Mutations in a minibinder for a Bacillaceae DUF2507 protein

The target is a DUF2507 domain-containing protein from Bacillaceae; DUF stands for "domain of unknown function", and the chain used here may be one domain of a longer protein.

Target sequence: MVRVALNYAIMIEQVKQKGYKESEIINALKTQDMEFFEECGNGLPNWETLHSYYVKNEEAVRSLIAGDYEITFLTKGTLKRLLHIKYGLTEGKDFEDKGEVLVNLTLKKSKFSSLSSVLAKNWSIIIVKEDSVHVTFNIELAIKSGKR

The target site combines several kinds of surface. Helices supply Leu6, Asn7, Tyr8, Tyr53, Lys76, Gly77, Thr78 and Arg81. Strands supply Arg3, Val4 and Leu141, and loops add Ala5, Leu44, Thr72, Phe73, Leu74, Thr75, Glu100 and Ser145. A binder therefore meets greasy side chains, small polar threonines, exposed backbone and a few charges.

The binder is a 70-residue helical minibinder. Every structure and every change in binding described here was computed by a model, not measured at the bench, so whether any of these designs really binds is unknown.

Starting binder sequence: SNMTIEELFIRLAKRADQIKDEKARLKSSFLLEELHHEHGNDISSDELRQAIKEKGNDPLFEIFDEVMAE

In silico complex, binder last:
């Protein structure tokens, strides 16, 4: 398992969502095929950032493609971006932001397990309820600021 | 004064979320996350300040000095 910044994970996720295999992604990285990546989505800040990371961290990128990673740290804004891009959860539709907690998120168990494995440890998941298919949960800061 | 580097990153993240301009907010948040990834808790506040300065992110640099003055 590799620890990564969100931008690398999201750049890889955009490519995976187009249906490309690991070999295709690695080949595009090796050949610096920026047009390939631009057609998949937005670089963060640019696709050269992913290429530069790959050159120094080839095995980490293979772990990212495999989904075997943990994000090191998330702001609330970038957490919402992760939830939207990777898990299809939209603020106002699928959850509510109550300041230091995001509330009423629901995922199928397989997607919940995925989120639990990648979520930066500065956030904690609090399960509200669970049935045979879905988990309903909140996400809150692991170290609360004392805003009471 | 006795704020840990872990607490500093948390406070910076909260302040970065308050940036009104969405583009500036995301740019500052991604830089903060990248610096956390690179250094973890193995960086001093002075070194983190210098790293932000070298990246040229004025909103995050201003936020850093405000948080440290608290």
């Amino acid at each position: 398992m590799v620890r990564v910044a969100l931008n690398y994970a999201i750049m890889i996720e955009q490519v995976k969502q187009k249906g490309y295999k690991e070999s295709e992604i690695i080949n595009a990285l090796k050949t610096q095929d920026m047009e390939f990546f631009e057609e998949c989505g937005n670089g963060l800040p640019n696709w050269e950032t992913l290429h530069s990371y790959y050159v120094k961290n080839e095995e980490a990128v293979r772990s990212l493609i495999a989904g075997d990673y943990e994000i090191t740290f998330l702001t609330k804004g970038t957490l919402k971006r992760l939830l939207h891009i990777k898990y299809g959860l939209t603020e106002g539709k699928d959850f509510e932001d109550k300041g230091e907690v995001l509330v009423n998120l629901t995922l199928k168990k397989s997607k919940f397990s995925s989120l639990s494995s990648v979520l930066a440890k500065n956030w904690s998941i609090i399960i509200v309820k669970e049935d045979s298919v879905h988990v309903t949960f909140n996400i809150e800061l692991a170290i609360k600021s004392g805003k009471r | 004064s006795n704020m840990t580097i872990e607490e500093l990153f948390i406070r910076l993240a909260k302040r970065a979320d308050q940036i009104k301009d969405e583009k500036a907010r995301l740019k500052s948040s991604f830089l903060l996350e990248e610096l956390h990834h690179e250094h973890g808790n193995d960086i001093s506040s002075d070194e983190l300040r210098q790293a932000i300065k070298e990246k040229g992110n004025d909103p995050l640099f201003e936020i850093f000095d405000e948080v440290m003055a608290e």

The model cannot place this starting binder on the target with confidence, so its residues have no dependable contacts to describe. It is the first working design, and each mutant is compared with the working design of its moment.

1. Q: The first mutant pairs Asp17 to Ser, in helix 1, with Leu26 to Met, in helix 2. Neither old residue has a dependable contact. If we swap in the double variant, does the binder hold onto the target any differently?
A: Yes, it is predicted to lose some hold, so the working design stays as it was. The mutant has no trustworthy placement either. Serine gives up aspartate's negative charge, which may matter, but the pair can't be separated.

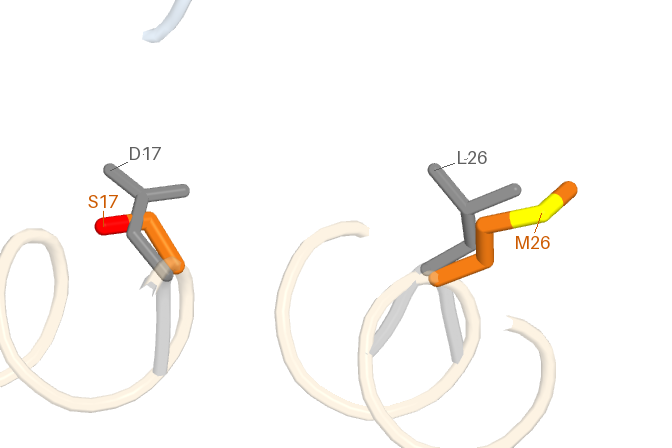
Asp17 to Ser and Leu26 to Met, with the old side chains gray, the new ones orange and the old binder laid onto the new pose; no target residue is close enough to be drawn. Each close-up shows one of several predicted models, with close polar atoms joined by dashes; the text counts only contacts that most of the models share.

2. Q: Two helix 2 neighbors change next: Leu32 to His and Glu34 to Leu. What the old pair touches is unknown. True or false: Leu32 to His with Glu34 to Leu would cost the binder some of its binding to the target.
A: True, by prediction; binding is lost and neither mutation is kept. No reliable contacts emerge. One mutation makes a greasy position polar and the other does the reverse, so the helix may present the wrong face, though that is only an inference.

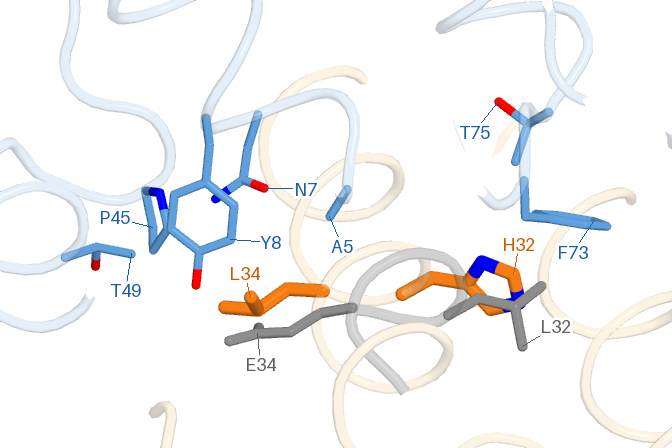
Leu32 to His and Glu34 to Leu, drawn with target residues Ala5, Asn7, Tyr8, Pro45, Thr49, Phe73 and Thr75.

3. Q: In helix 1, Ala13 to Phe adds a large ring while Lys14 to Asn removes a positive charge. The working design still offers no firm contacts for either residue. Is binding to the target worse or better with this pair?
A: Worse, according to the model, and the pair is dropped. The new side chains have no dependable partners. Added bulk and lost charge are both plausible causes, and this mutant can't tell them apart.

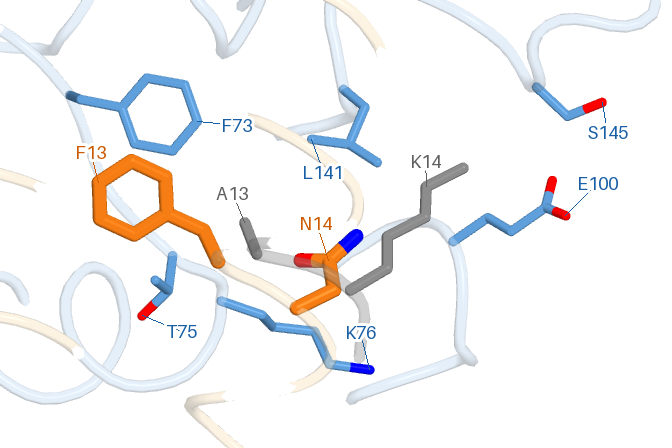
Ala13 to Phe and Lys14 to Asn, drawn with target residues Phe73, Thr75, Lys76, Glu100, Leu141 and Ser145.

4. Q: Back in helix 2, Leu32 to Arg puts a charge in place of a greasy side chain, and Glu33 to Leu does the opposite next door. The old contacts are again undefined. Briefly: Leu32 to Arg plus Glu33 to Leu, and binding?
A: The pair is expected to impair it, and the working design is unchanged. The model finds no settled pose for the mutant. A charge at position 32 may be unwelcome, but its partner mutation clouds the reading.

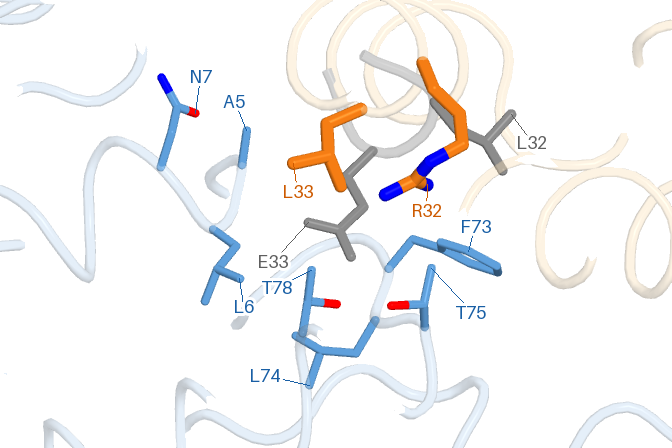
Leu32 to Arg and Glu33 to Leu, drawn with target residues Ala5, Leu6, Asn7, Phe73, Leu74, Thr75 and Thr78.

5. Q: Asp17 to Ala strips the charge from a helix 1 position, while Glu33 to Asp, in helix 2, keeps the charge on a shorter side chain. Neither old residue has a contact we can trust. What's the effect of the two together on binding to the target?
A: Negative, as predicted, so both original residues remain. The mutant shows no dependable contacts. Losing the charge at 17 or the reach at 33 could each contribute.

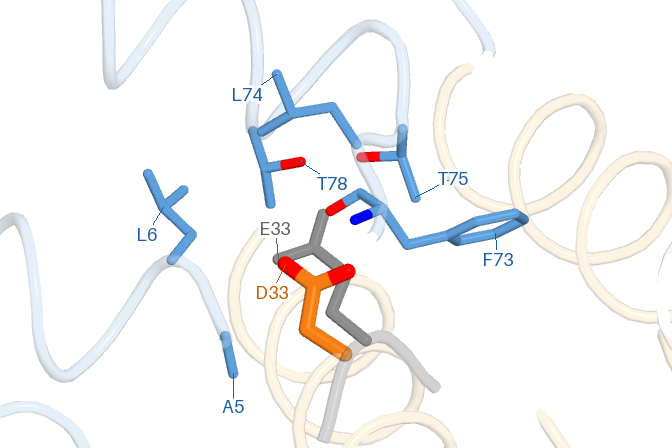
Glu33 to Asp, from the mutant that also carries Asp17 to Ala, drawn with target residues Ala5, Leu6, Phe73, Leu74, Thr75 and Thr78.

6. Q: Ser29 to Ala and Phe30 to Asn sit side by side in helix 2. One removes a small hydroxyl, the other an aromatic ring, and the model can't say what either was touching. Statement: this pair would impair recognition of the target. True?
A: True; recognition is predicted to be impaired, and the pair is not carried forward. No firm contacts replace the old ones. The lost ring is the larger chemical change, which makes it the likelier cause, though not a proven one.

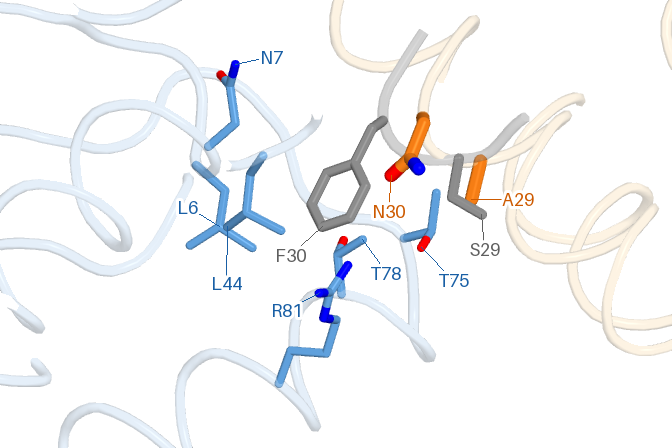
Ser29 to Ala and Phe30 to Asn, drawn with target residues Leu6, Asn7, Leu44, Thr75, Thr78 and Arg81.

7. Q: Ala13 to Met is a single mutation in helix 1, trading a small side chain for a long, flexible, greasy one. Alanine's surroundings are still unresolved. If we swap in the methionine variant, does the binder hold onto the target any differently?
A: Not really; predicted binding is about the same, and alanine stays in the working design. Methionine has no clear partners. Its flexibility may let it be tolerated here.

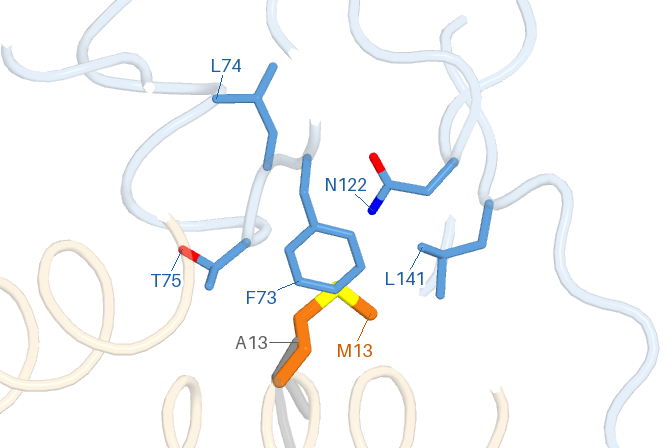
Ala13 to Met, drawn with target residues Phe73, Leu74, Thr75, Asn122 and Leu141.

8. Q: The same helix 1 position now takes a shorter, branched side chain, Ala13 to Val. Alanine still has no defined contact to lose. True or false: this mutation would cost the binder some of its binding to the target.
A: True, the model says; binding is lost and alanine stays. Valine makes no dependable contact. It branches right beside the backbone and suits helices less well than alanine or methionine, which may explain the loss.

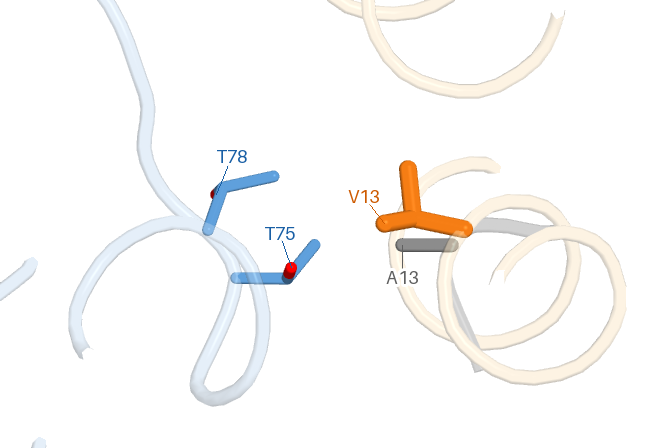
Ala13 to Val, with the old binder laid onto the new pose, drawn with target residues Thr75 and Thr78.

9. Q: Two phenylalanines change at once: Phe9 to Val in helix 1 and Phe30 to Lys in helix 2. Where either ring rests on the target is unclear. Is binding to the target worse or better with both gone?
A: Worse, by prediction, and both rings stay. The replacements find no settled contacts. The mutant loses two aromatic surfaces and gains a positive charge, so the blame can't be assigned to one position.

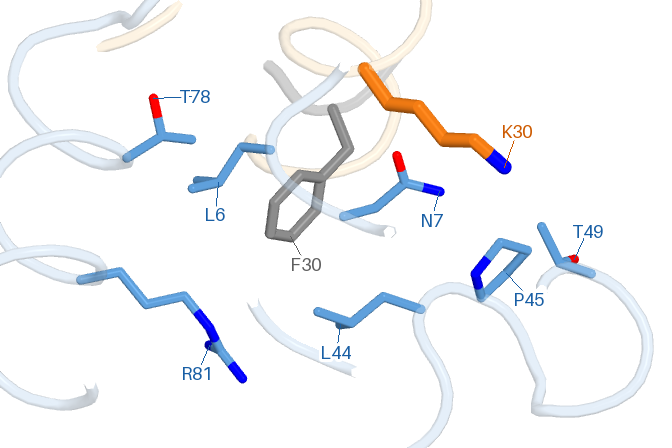
Phe30 to Lys, from the mutant that also carries Phe9 to Val, drawn with target residues Leu6, Asn7, Leu44, Pro45, Thr49, Thr78 and Arg81.

10. Q: Glu33 to Arg, alone in helix 2, reverses a charge. What glutamate touches remains undetermined. Briefly: Glu33 to Arg and binding?
A: The model expects it to impair binding, so glutamate remains. Arginine has no reliable partners. The target site already carries positive side chains such as Lys76 and Arg81, so another positive charge nearby may be unhelpful.

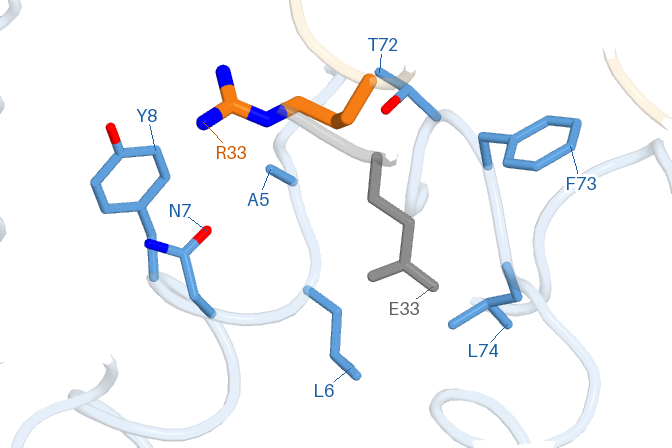
Glu33 to Arg, drawn with target residues Ala5, Leu6, Asn7, Tyr8, Thr72, Phe73 and Leu74.

11. Q: This mutant joins Lys14 to Gly, in helix 1, with Ser29 to Leu, in helix 2. Neither lysine nor serine has a known contact. What's the effect on binding to the target?
A: Negative, in the prediction, and neither mutation is adopted. No dependable contacts appear. Glycine loosens helices as well as removing the lysine's charge, while leucine adds bulk; any of these could hurt.

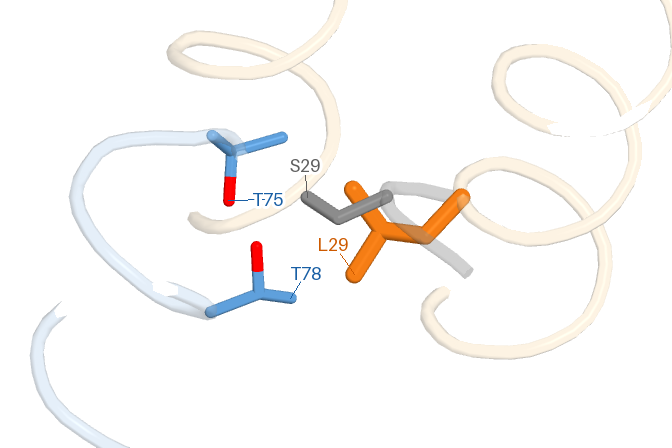
Ser29 to Leu, from the mutant that also carries Lys14 to Gly, drawn with target residues Thr75 and Thr78.

12. Q: Leu26 to Ala trims a helix 2 side chain down to a single methyl group. The leucine's role at the interface is not yet visible. Statement: this mutation would impair recognition of the target. True?
A: True, recognition is predicted to be impaired, and leucine stays. Alanine shows no firm contact. Since nothing else changed, the loss belongs to this position, probably through the missing greasy bulk.

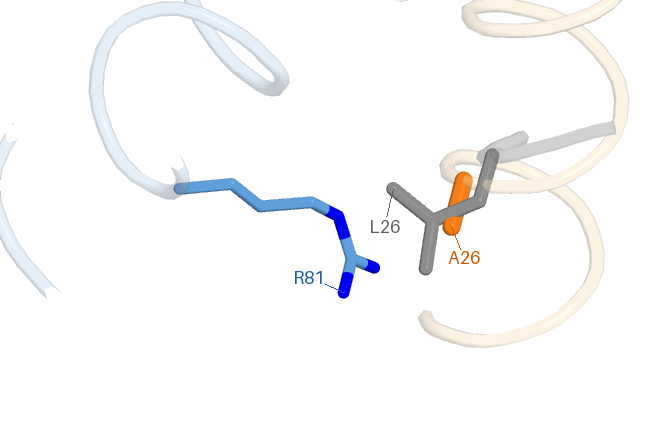
Leu26 to Ala, drawn with target residue Arg81.

13. Q: Asp17 to Gln keeps a polar group in helix 1 but drops the charge, and Glu34 to Ala removes both in helix 2. The old contacts are undefined. If we swap in this pair, does the binder hold onto the target any differently?
A: Yes, it is predicted to lose hold, and the working design is retained. The new residues have no settled partners. Each mutation removes a negative charge, which may be the problem, though the two effects are mixed.

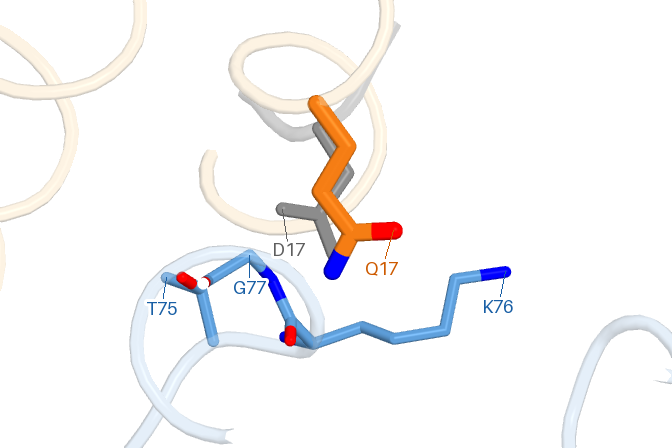
Asp17 to Gln, from the mutant that also carries Glu34 to Ala, drawn with target residues Thr75, Lys76 and Gly77.

14. Q: Phe30 to Tyr, in helix 2, keeps the aromatic ring and adds one hydroxyl. The phenylalanine has no confident placement. True or false: this mutation would cost the binder some of its binding to the target.
A: False; the model predicts a large gain, and tyrosine joins the working design. The binder now has a confident pose, in which Tyr30 lies against the target's Leu6, Asn7, Leu44 and Thr78 and hydrogen-bonds to Arg81. A ring with a polar tip probably suits this mix of greasy and polar neighbors.

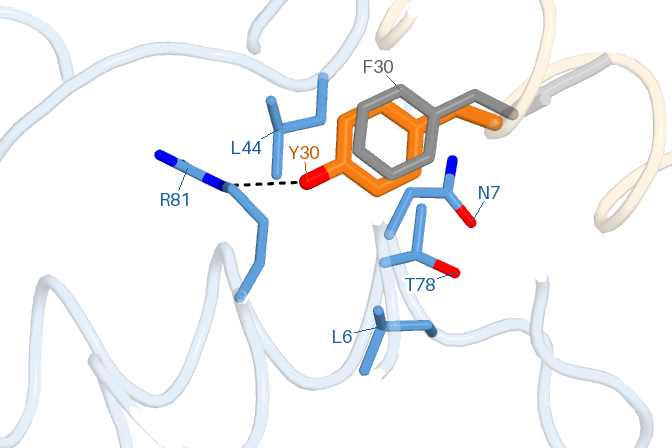
Phe30 to Tyr, drawn with target residues Leu6, Asn7, Leu44, Thr78 and Arg81.

15. Q: Ala16 to Thr is in helix 1, where alanine has no lasting contact with the target. Glu34 to Ser is in helix 2, where glutamate only grazes Ala5, Asn7, Tyr8 and Thr49. Is binding to the target worse or better with both?
A: Better, and by a large predicted margin, so both mutations are carried forward. Thr16 still makes no lasting contact and Ser34 merely skims Ala5, but the binder's His37 gains a hydrogen bond to the backbone of the target's Arg3. Removing a bulky charge at 34 may help the helix settle, though the contacts don't show which mutation matters.

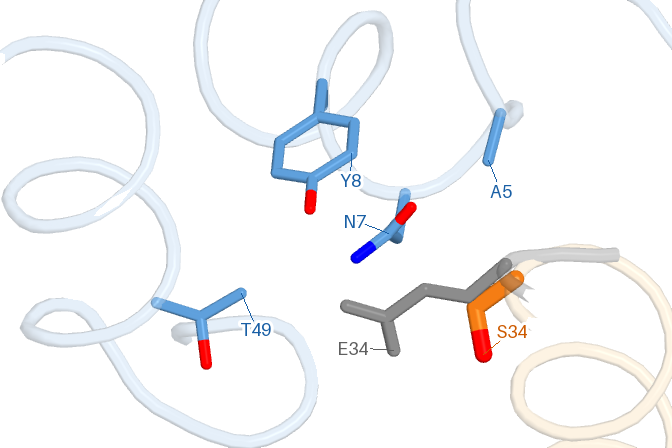
Glu34 to Ser, from the mutant that also carries Ala16 to Thr, drawn with target residues Ala5, Asn7, Tyr8 and Thr49.

16. Q: Glu33 to Leu returns, now alone. In the working design, Glu33 rests against Phe73, Leu74 and Thr78, and hydrogen-bonds to Thr78 and to the backbone of Thr75. Briefly: Glu33 to Leu and binding?
A: No real effect is predicted, and glutamate stays. Leu33 lies against Leu6, Phe73, Leu74 and Thr78 but loses the hydrogen bonds. Nearby, Tyr30 gains contacts with Ile10 and Pro45 and a hydrogen bond from its own backbone to Asn7, while Ser29 loses Thr75. Greasy contact probably offsets the lost polar ones.

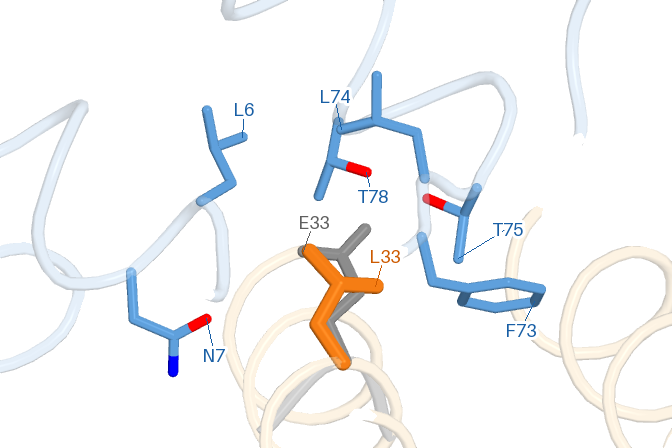
Glu33 to Leu, drawn with target residues Leu6, Asn7, Phe73, Leu74, Thr75 and Thr78.

17. Q: Ala51 to Leu enlarges a side chain in helix 3, where alanine has no lasting contact with the target. What's the effect on binding to the target?
A: Negative, by prediction, so alanine stays. Leucine makes no lasting contact either, so the interface doesn't explain the loss. The extra bulk may disturb the binder's own packing.

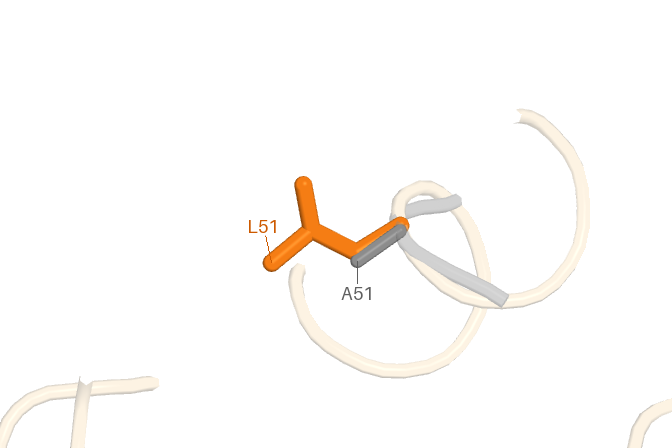
Ala51 to Leu in helix 3, where no target residue is close enough to be drawn.

18. Q: Glu7 to Gln and Phe9 to Lys both fall in helix 1. Glu7 just grazes Ser145, whereas Phe9 lies against the target's Phe73. Statement: this pair would impair recognition of the target. True?
A: True; recognition is predicted to be greatly impaired, and the pair is rejected. The confident placement disappears, along with both contacts. Replacing a ring that meets another ring with a charged chain is the likelier cause, but Glu7 changed too.

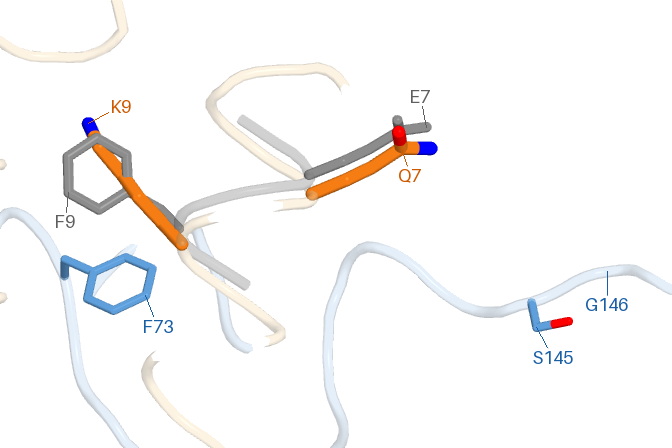
Glu7 to Gln and Phe9 to Lys, drawn with target residues Phe73, Ser145 and Gly146.

19. Q: Ser29 to Pro places a rigid residue in helix 2, where serine sits against Thr75. If we swap in the proline variant, does the binder hold onto the target any differently?
A: Yes, it is predicted to lose a great deal of hold, and serine stays. The confident pose is gone, and the Thr75 contact with it. Proline commonly kinks or breaks helices, which probably disturbs the neighboring contact residues too.

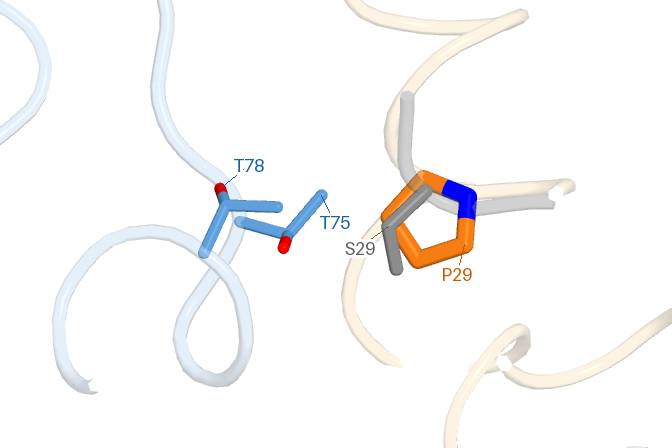
Ser29 to Pro, drawn with target residues Thr75 and Thr78.

The best design overall is the starting binder with Phe30 to Tyr, Ala16 to Thr and Glu34 to Ser. The model places it confidently and predicts far better binding than for the starting design.

Final binder sequence: SNMTIEELFIRLAKRTDQIKDEKARLKSSYLLESLHHEHGNDISSDELRQAIKEKGNDPLFEIFDEVMAE

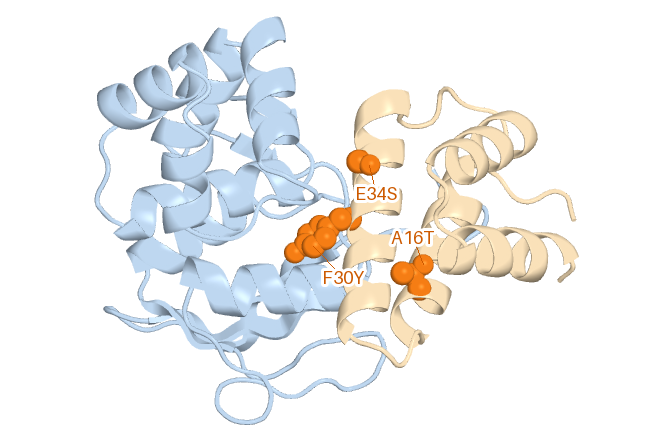
The whole final complex, with the target pale blue, the binder pale orange and the side chains that differ from the start shown as orange spheres.

What this target wants from a binder

The predictions favor two helices working together. In helix 2, position 30 wants an aromatic ring with a polar tip: tyrosine gives a large gain over phenylalanine, while asparagine and lysine fare worse in paired mutants. Tyr30's hydrogen bond to Arg81 is not among the final model's contacts, so its packing against Leu6, Asn7, Leu44 and Thr78 is the steadier lesson.

Position 33 accepts glutamate or, in the improved design, leucine, but arginine is disfavored. Position 26 wants greasy bulk, which lies against Arg81. Position 29 suits a small serine beside Thr75, and proline should be avoided. His36 meets Thr72 and Phe73, and His37 reaches the backbone of Arg3 while touching Val4 and Ala5; neither histidine was varied.

In helix 1, Phe9 meets Phe73, and the predictions favor keeping that ring, although both replacements came with a second mutation. Position 13, against Phe73 and Thr75, tolerates alanine or methionine but not valine. Lys14 forms a salt bridge with Glu100, and Asp17 hydrogen-bonds to the backbone of Lys76 and Gly77. Keeping both charges looks sensible, though they too were only changed in pairs.

Away from direct contact, caution still pays. Added bulk at position 51 is predicted to hurt, and the benefit of Thr16 with Ser34 belongs to the pair until each is tested alone.